# A minibinder for a winged helix domain, trial by trial

The target is a winged helix DNA-binding domain-containing protein from Streptomyces sp. NBC_00344.

Target sequence: MPASAGPSGAGAVGELLHRYLAAHGPATVADFATWSGLGLPAVRTAWKELLRAGRIEPCRVGDLDEYALPAGSSRCPEPVGDVRLLPAYDNYLVGYADRRLSVEPEHEHVVRPGGGQISPTVVVDGLVRGVWRRDRTRAVALEPFDGDLGGAGAEALDAELRDISRFLAA

Starting minibinder, the first reference: HHYSDEEIKRMFRELEEAVRNDREKAIRLAREILKISRKNKEFKDKMGAFVLSSDLWAESEVLQRLAVELVKN

Predicted complex (target, then binder):
């Protein structure tokens, strides 16, 4: 049986990490370190220990494999080419639930430009792959970060474009 | 000062009630808990365990911030 490390030791960081992933996951080592303000060595140690103990499991988000969730979570995206077009929203005005968006750091500023604003996003298998906009009289224009949406199913994309167009027309 | 298990549990229940009903009181209680915890590792460890086990944790900034501080050395 694993020995208890107590709430303020290495075991306590692991318990905090587990709770963080339950509430805010899927997330990475870097995400937790930033959120908690804890040093990377302590975070990495706790992360490895939870993985070894089977308390968290790796979760692939898009084609990135650095994420995790608590063991047995159903929230890990399936890599099936799923596409979601999400409208812009304002966290402070929330009529929408806070969306847990996985965004690579280099694109964070585009997705979260400040003031609680969230850009209209294109999400493929749980990872933000771009943004979109609507011109005055035209359909949705997609702006992939990397020139394409990588992994998006063509049929899934077409369906989502139809759905968002109906939503915007209402 | 020695804090019995019952005193620690009672302080935690009071904190949880304040988290539900009186955010300013919850902040004051969290600050007092941190003050005690700087001087009393046994209290810190036991209170940390209570805070981390709370059903209110995921939706309470006060408990989340308190939990982070209680796990630091």

Every structure and every outcome described here is computed, not measured, so whether any of these designs really binds is unknown.

## 1. Positions 64, 68 and 73

Problem: Three mutations arrive together: Q64F and V68A in the binder's helix 4, and N73L in the loop at its end. In the reference, Q64 lightly touches the target's H24 and W35. V68 packs against the target's L16, W35 and S36, while N73 has no lasting contact. What happens when a polar residue becomes aromatic, a valine shrinks and the tail turns greasy?

Solution: Predicted binding is far weaker, and the reference stays as it is. The model no longer settles on a trustworthy placement, so the new residues' contacts can't be read. A68 offers less hydrophobic surface than V68 did, which may be part of the cost, but the three mutations can't be separated here.

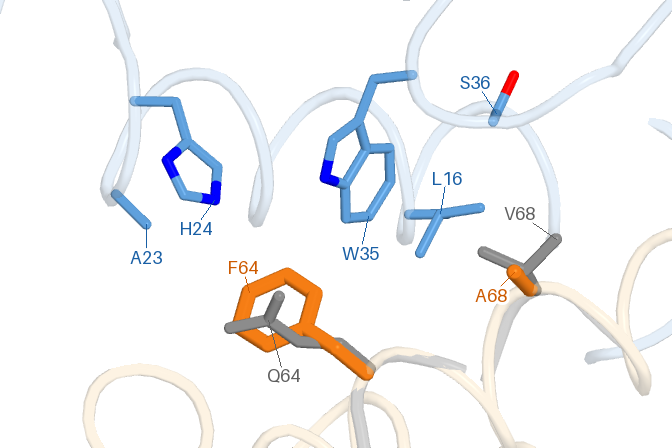
Q64F and V68A near the target's L16, A23, H24, W35 and S36, with the old side chains gray, the new ones orange and the target's residues blue; the variant is laid onto the earlier design's pose. Here and below, any dashes link polar atoms that lie close in one sampled model; some don't hold up in repeat predictions, and the text doesn't count them.

## 2. Position 41

Problem: K41 sits in helix 3 of the binder and hydrogen-bonds to the target's S8. The mutation K41A cuts the side chain back to a single methyl group. How much is that one hydrogen bond worth?

Solution: Very little, it seems: predicted binding is about the same. The mutation isn't carried forward. A41 has no lasting contact with the target, so the bond to S8 disappears without a clear penalty. A likely reason is that a long, flexible, charged side chain gains little from a single polar contact that water could replace.

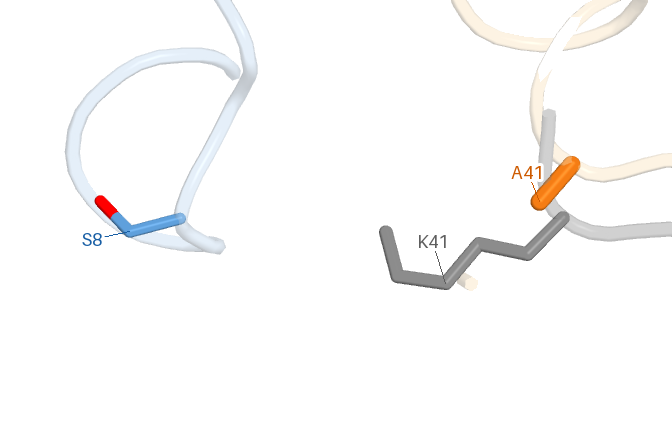
K41A beside the target's S8.

## 3. Positions 41, 45 and 54

Problem: Position 41 changes again, now with company: K41I and D45N in helix 3, and S54D in the loop that follows. K41 hydrogen-bonds to the target's S8, D45 grazes P7 and S8, and S54 uses its backbone, not its side chain, to hydrogen-bond to R19. Can this edge of the interface take all three?

Solution: Not in the model. Predicted binding falls a long way, with no placement to rely on, and the reference is kept. Losing the lysine's hydrogen bond is unlikely to be the whole story, because K41A loses the same bond at no clear cost. The contacts don't show which of the three mutations does the damage.

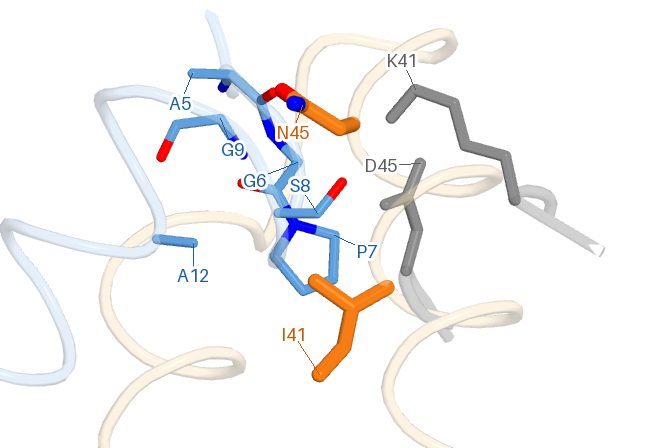
K41I and D45N near the target's A5, G6, P7, S8, G9 and A12, with the variant laid onto the earlier design's pose.

## 4. Position 48

Problem: G48 lies in the middle of helix 3 and, having no side chain, only brushes the target's P7. The mutation G48L puts a branched hydrophobic side chain there. Is there anything for it to do?

Solution: Predicted binding is stronger, and G48L is carried forward into a new reference. L48 itself makes only light contact, with the target's A12. The larger gains lie elsewhere in the binder: L52 now packs against R19, V71 against L38, and K72 hydrogen-bonds to the backbone of S36. Leucine favors a helix far more than glycine does, so a firmer helix 3 may be what helps its neighbors.

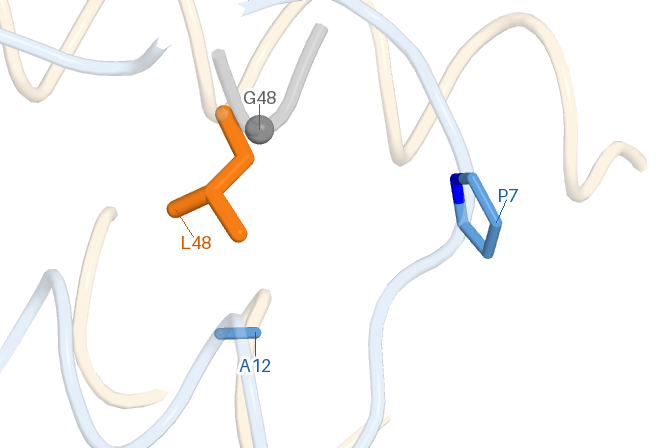
G48L near the target's P7 and A12.

## 5. Positions 41, 46 and 67

Problem: K41R and K46Y fall in helix 3, and A67V in helix 4. K41 now touches the target's S8 only lightly, K46 has no lasting contact, and A67 grazes L16. Do three seemingly modest positions leave room for larger side chains?

Solution: Together they leave predicted binding far weaker, so none is kept. No reliable placement emerges, and the new contacts stay unknown. K41R preserves the positive charge, so lost charge at 41 can't be the cause. Extra bulk from V67 close to L16 is one possibility, but nothing here isolates it.

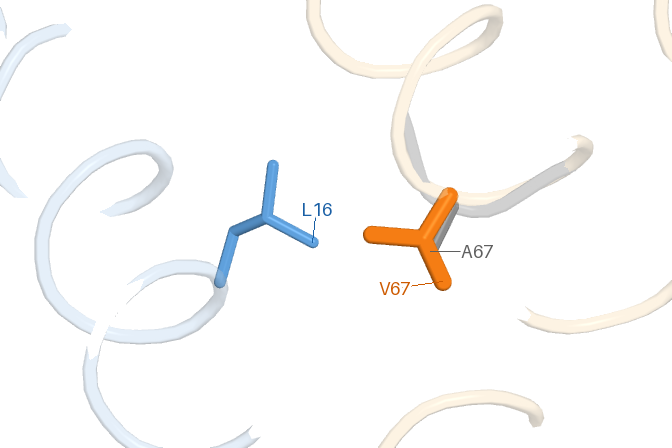
A67V near the target's L16, with the variant laid onto the earlier design's pose.

## 6. Positions 45, 49 and 71

Problem: D45N and A49Y change helix 3, and V71I changes helix 4. D45 now hydrogen-bonds to the target's S8, and A49 just reaches P2. V71 packs against A12, V13, L16 and L38. Would an amide, a large aromatic ring and a slightly longer aliphatic chain serve better?

Solution: Predicted binding is weaker, and the reference is unchanged. Y49 does find new packing, against the target's A5 and P7. N45, however, only grazes P7 and S8, and I71 loses L38. Elsewhere, W57 picks up L16 but drops A23, and L52 no longer packs against E15. The new aromatic contact probably doesn't repay these losses, though the trial can't say which one matters most.

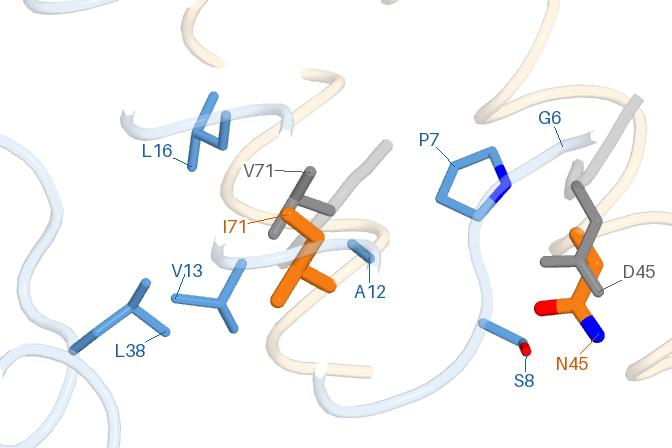
D45N and V71I near the target's G6, P7, S8, A12, V13, L16 and L38.

## 7. Position 68

Problem: V68A now comes alone. V68, in helix 4, packs against the target's L16, W35 and S36. What does losing two methyl groups do?

Solution: It makes predicted binding weaker, so V68 stays. The pose shifts, A68 keeps only its packing against W35, and K72 loses its hydrogen bond to the backbone of S36. The likely reason is simple: alanine is too small to fill the space valine fills between these residues. With no other mutation present, this loss does belong to position 68.

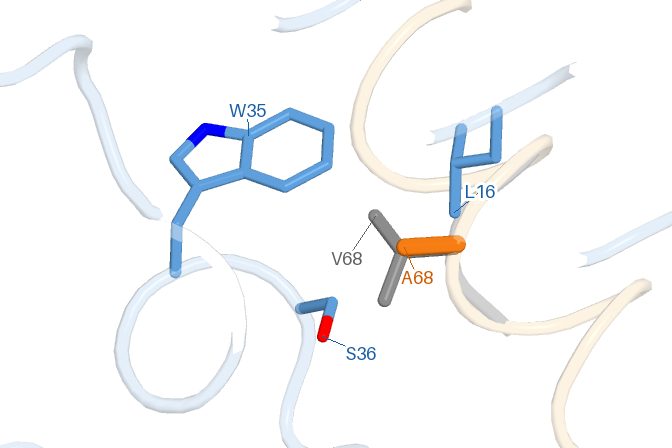
V68A near the target's L16, W35 and S36, with the old binder laid onto the new pose.

## 8. Position 45

Problem: D45 hydrogen-bonds to the target's S8 from helix 3. D45E keeps the negative charge but lengthens the side chain by one carbon. Does the extra reach matter?

Solution: Predicted binding barely moves, and the mutation is not carried forward. E45 gives up the bond to S8 and lightly touches G6 and P7 instead. W57 gains packing against L16 while losing Y20 and A23. Keeping the acid may be why the exchange is so nearly neutral.

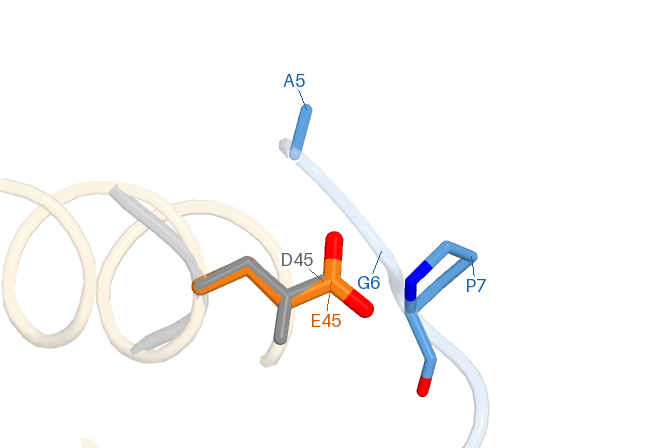
D45E near the target's A5, G6 and P7, with the old binder laid onto the new pose.

## 9. Positions 45, 46 and 65

Problem: Three charged residues turn hydrophobic: D45L and K46L in helix 3, and R65F in helix 4. D45 hydrogen-bonds to the target's S8, K46 has no lasting contact, and R65 grazes W35 and S36. Is grease a fair trade for charge here?

Solution: The trade leaves predicted binding weaker, and the reference holds. L45 only skims G6 and P7, while L46 and F65 find no lasting contact at all. The pose shifts, and V71 loses L38. A plausible reading is that hydrophobic side chains help only when they are buried, and these three are not.

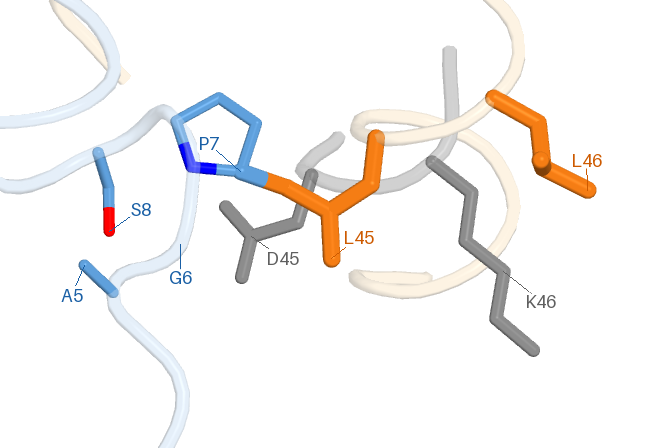
D45L and K46L near the target's A5, G6, P7 and S8.

## 10. Positions 45, 49 and 64

Problem: Aromatic rings now arrive in threes: D45Y and A49F in helix 3, and Q64Y in helix 4. D45 hydrogen-bonds to the target's S8, A49 barely meets P2, and Q64 packs against W35. Can the interface accommodate so much bulk?

Solution: Apparently not, since predicted binding is far weaker and the model finds no dependable placement. The reference stands. Three large rings replacing smaller side chains may simply crowd the surface, but the trial can't tell which ring is least welcome.

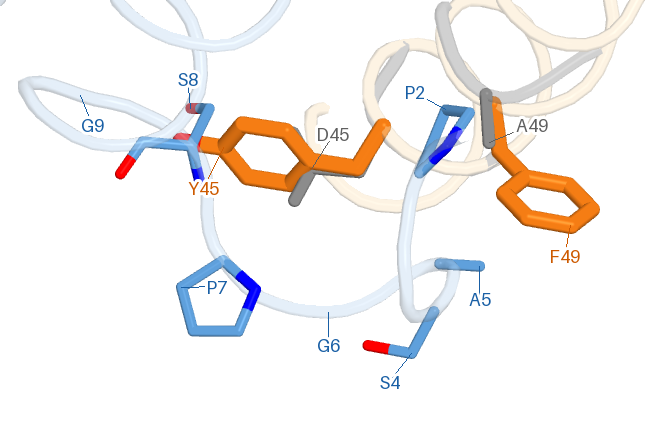
D45Y and A49F near the target's P2, S4, A5, G6, P7, S8 and G9, with the variant laid onto the earlier design's pose.

## 11. Positions 44, 48, 64 and 65

Problem: K44M and L48G change helix 3, with L48G restoring the original glycine. Q64R and R65H change helix 4. K44 lightly touches the target's S8, L48 touches A12, Q64 packs against W35, and R65 grazes W35 and S36. What does the combination cost or gain?

Solution: It costs a great deal: predicted binding is far weaker, and all four mutations are dropped. The pose can't be trusted, so no new contacts can be described. Undoing G48L, which helps when tested alone, is a likely contributor, but the other three may add to the loss.

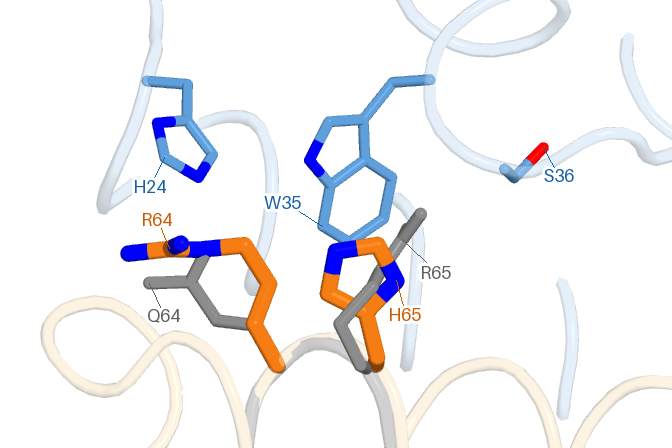
Q64R and R65H near the target's H24, W35 and S36, with the variant laid onto the earlier design's pose.

## 12. Positions 45, 59 and 62

Problem: D45E returns, joined by E59D in the loop before helix 4 and V62L within that helix. D45 hydrogen-bonds to the target's S8, while E59 and V62 have no lasting contact. Could changes away from the target's surface matter?

Solution: Predicted binding is stronger, and all three mutations go into the new reference. The pose shifts, and E45 now packs against G6 and S8. D59 and L62 still lack steady contacts. Since D45E alone changes little, the gain probably needs at least one of its partners, but the contacts don't explain how.

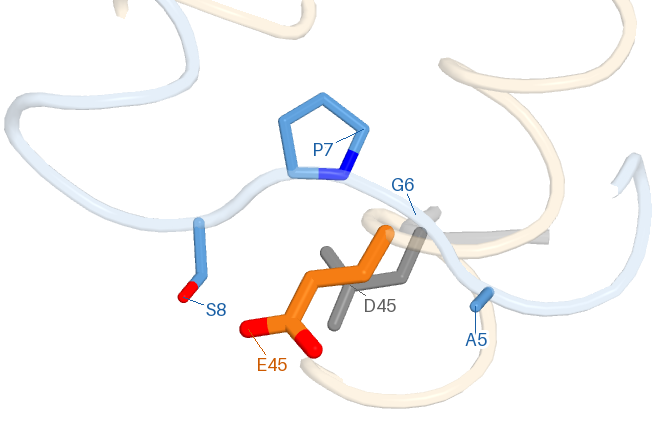
D45E near the target's A5, G6, P7 and S8.

## 13. Positions 12, 19, 34 and 61

Problem: Four mutations come at once: F12H and V19A in helix 1, L34V in helix 2, and E61Y in helix 4. The first three positions have no lasting contact with the target, and E61 only skims Y92 and L93. What might the group change?

Solution: Predicted binding is stronger again, and all four are carried forward. Y61 packs against the target's E160 and I164, and V34 against F167. R65 gains a hydrogen bond to the backbone of N91, and E69 packs against F167. W57 loses Y20, A23 and W35 but hydrogen-bonds to the backbone of R19. The tyrosine ring gives I164 a hydrophobic partner that glutamate could not, which may help, though credit can't be divided among the four.

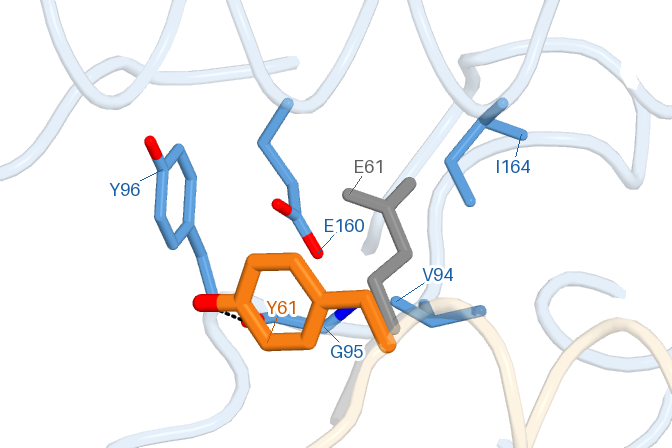
E61Y near the target's V94, G95, Y96, E160 and I164, with the old binder laid onto the new pose.

## 14. Position 65

Problem: R65 in helix 4 is now busy. Its side chain hydrogen-bonds to the backbone of the target's W35 and N91, and packs against N91, Y92, I164 and F167. R65Y exchanges it for an aromatic ring. Can tyrosine do the same work?

Solution: Predicted binding is weaker, so R65 remains. Y65 packs against only R134 and I164, and both backbone hydrogen bonds vanish. L62 gains a backbone hydrogen bond to E160, which doesn't make up the difference. Arginine's long, charged side chain can combine polar and packing contacts, and losing that combination is the likely cost.

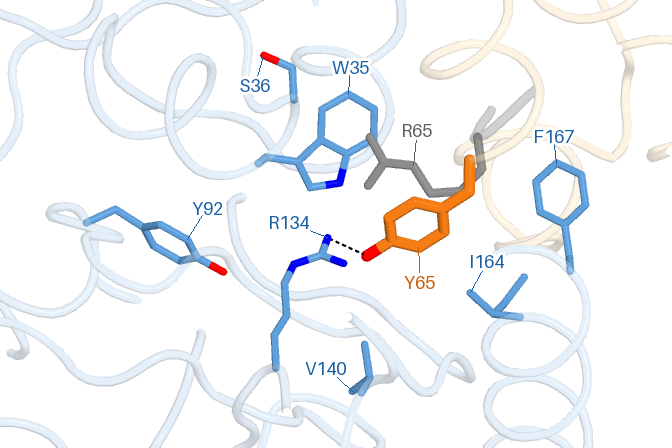
R65Y near the target's W35, S36, Y92, R134, V140, I164 and F167.

## 15. Positions 23, 45, 57 and 62

Problem: R23E in helix 2 reverses a charge, E45D in helix 3 shortens an acid, W57F in the loop swaps aromatic rings, and L62V in helix 4 trims a hydrophobic side chain. R23 forms a salt bridge with the target's D163, and E45 packs against G6 and S8. W57 packs against R19 and hydrogen-bonds to its backbone, while L62 packs against I164 and F167. How much of this can change at once?

Solution: Predicted binding is weaker, and the reference survives intact. The pose shifts. E23 and V62 have no lasting contact, D45 keeps only S8, and F57 packs against R19 without the hydrogen bond. Beyond the mutated positions, E24 loses its salt bridge with R166, I27 its packing on D163, and A30 its packing on F167. New contacts from S54 to R19 and A58 to A23 don't compensate. Setting a negative E23 near the negative D163 is one likely cost among several.

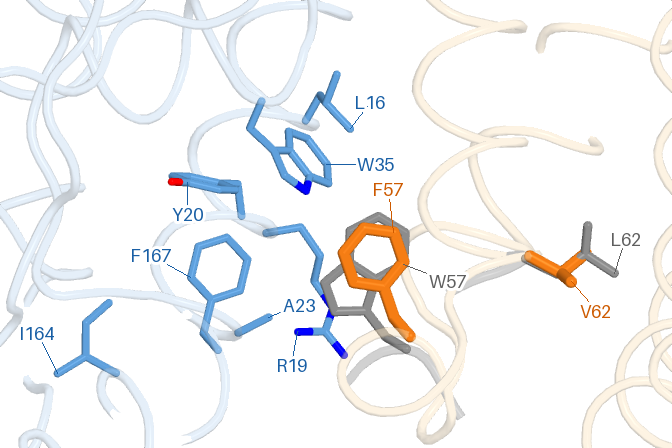
W57F and L62V near the target's L16, R19, Y20, A23, W35, I164 and F167.

## The best design

The best design overall is the reference formed in trial 13, and its predicted binding is far stronger than the starting design's.

Final sequence: HHYSDEEIKRMHRELEEAARNDREKAIRLAREIVKISRKNKEFKEKMLAFVLSSDLWADSYLLQRLAVELVKN

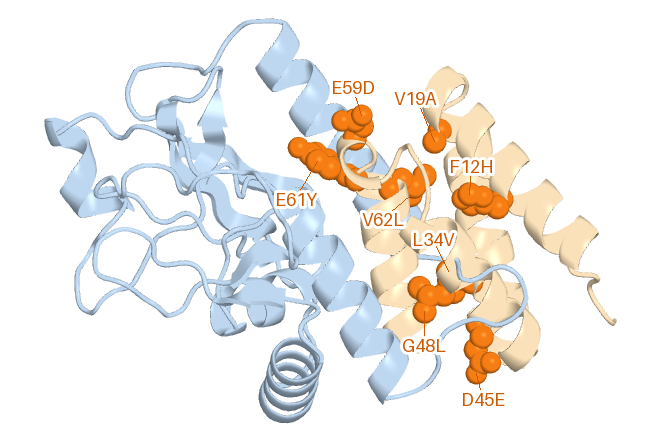
The whole final complex, with the target pale blue, the binder pale orange, and the side chains that differ from the start shown as orange spheres.

## What this target wants from a binder

The predictions favor a hydrophobic core from helices 3 and 4. L52, V68 and V71 meet the target's A12, L16 and W35, and position 68 needs at least valine's bulk. Leucine is favored over glycine at 48.

Around that core, the predictions favor specific polar partners. R65 should stay arginine: tyrosine alone weakens predicted binding, and phenylalanine and histidine appear only in losing groups. Q64 bonds to H24 and packs against W35, and every group that replaces it loses. An acid suits position 45, where aspartate and glutamate are nearly interchangeable when tested alone. K41 looks dispensable.

Toward the target's far end, R23 and E24 pair with D163 and R166, while I27, V34, Y61 and L62 pack around I164 and F167. The support for these positions comes from grouped mutations, so it is less certain.

What to avoid, on the same evidence, is shrinking V68 or returning 48 to glycine. More tentatively, avoid large aromatics at 45, 49 and 64, and a negative charge at 23.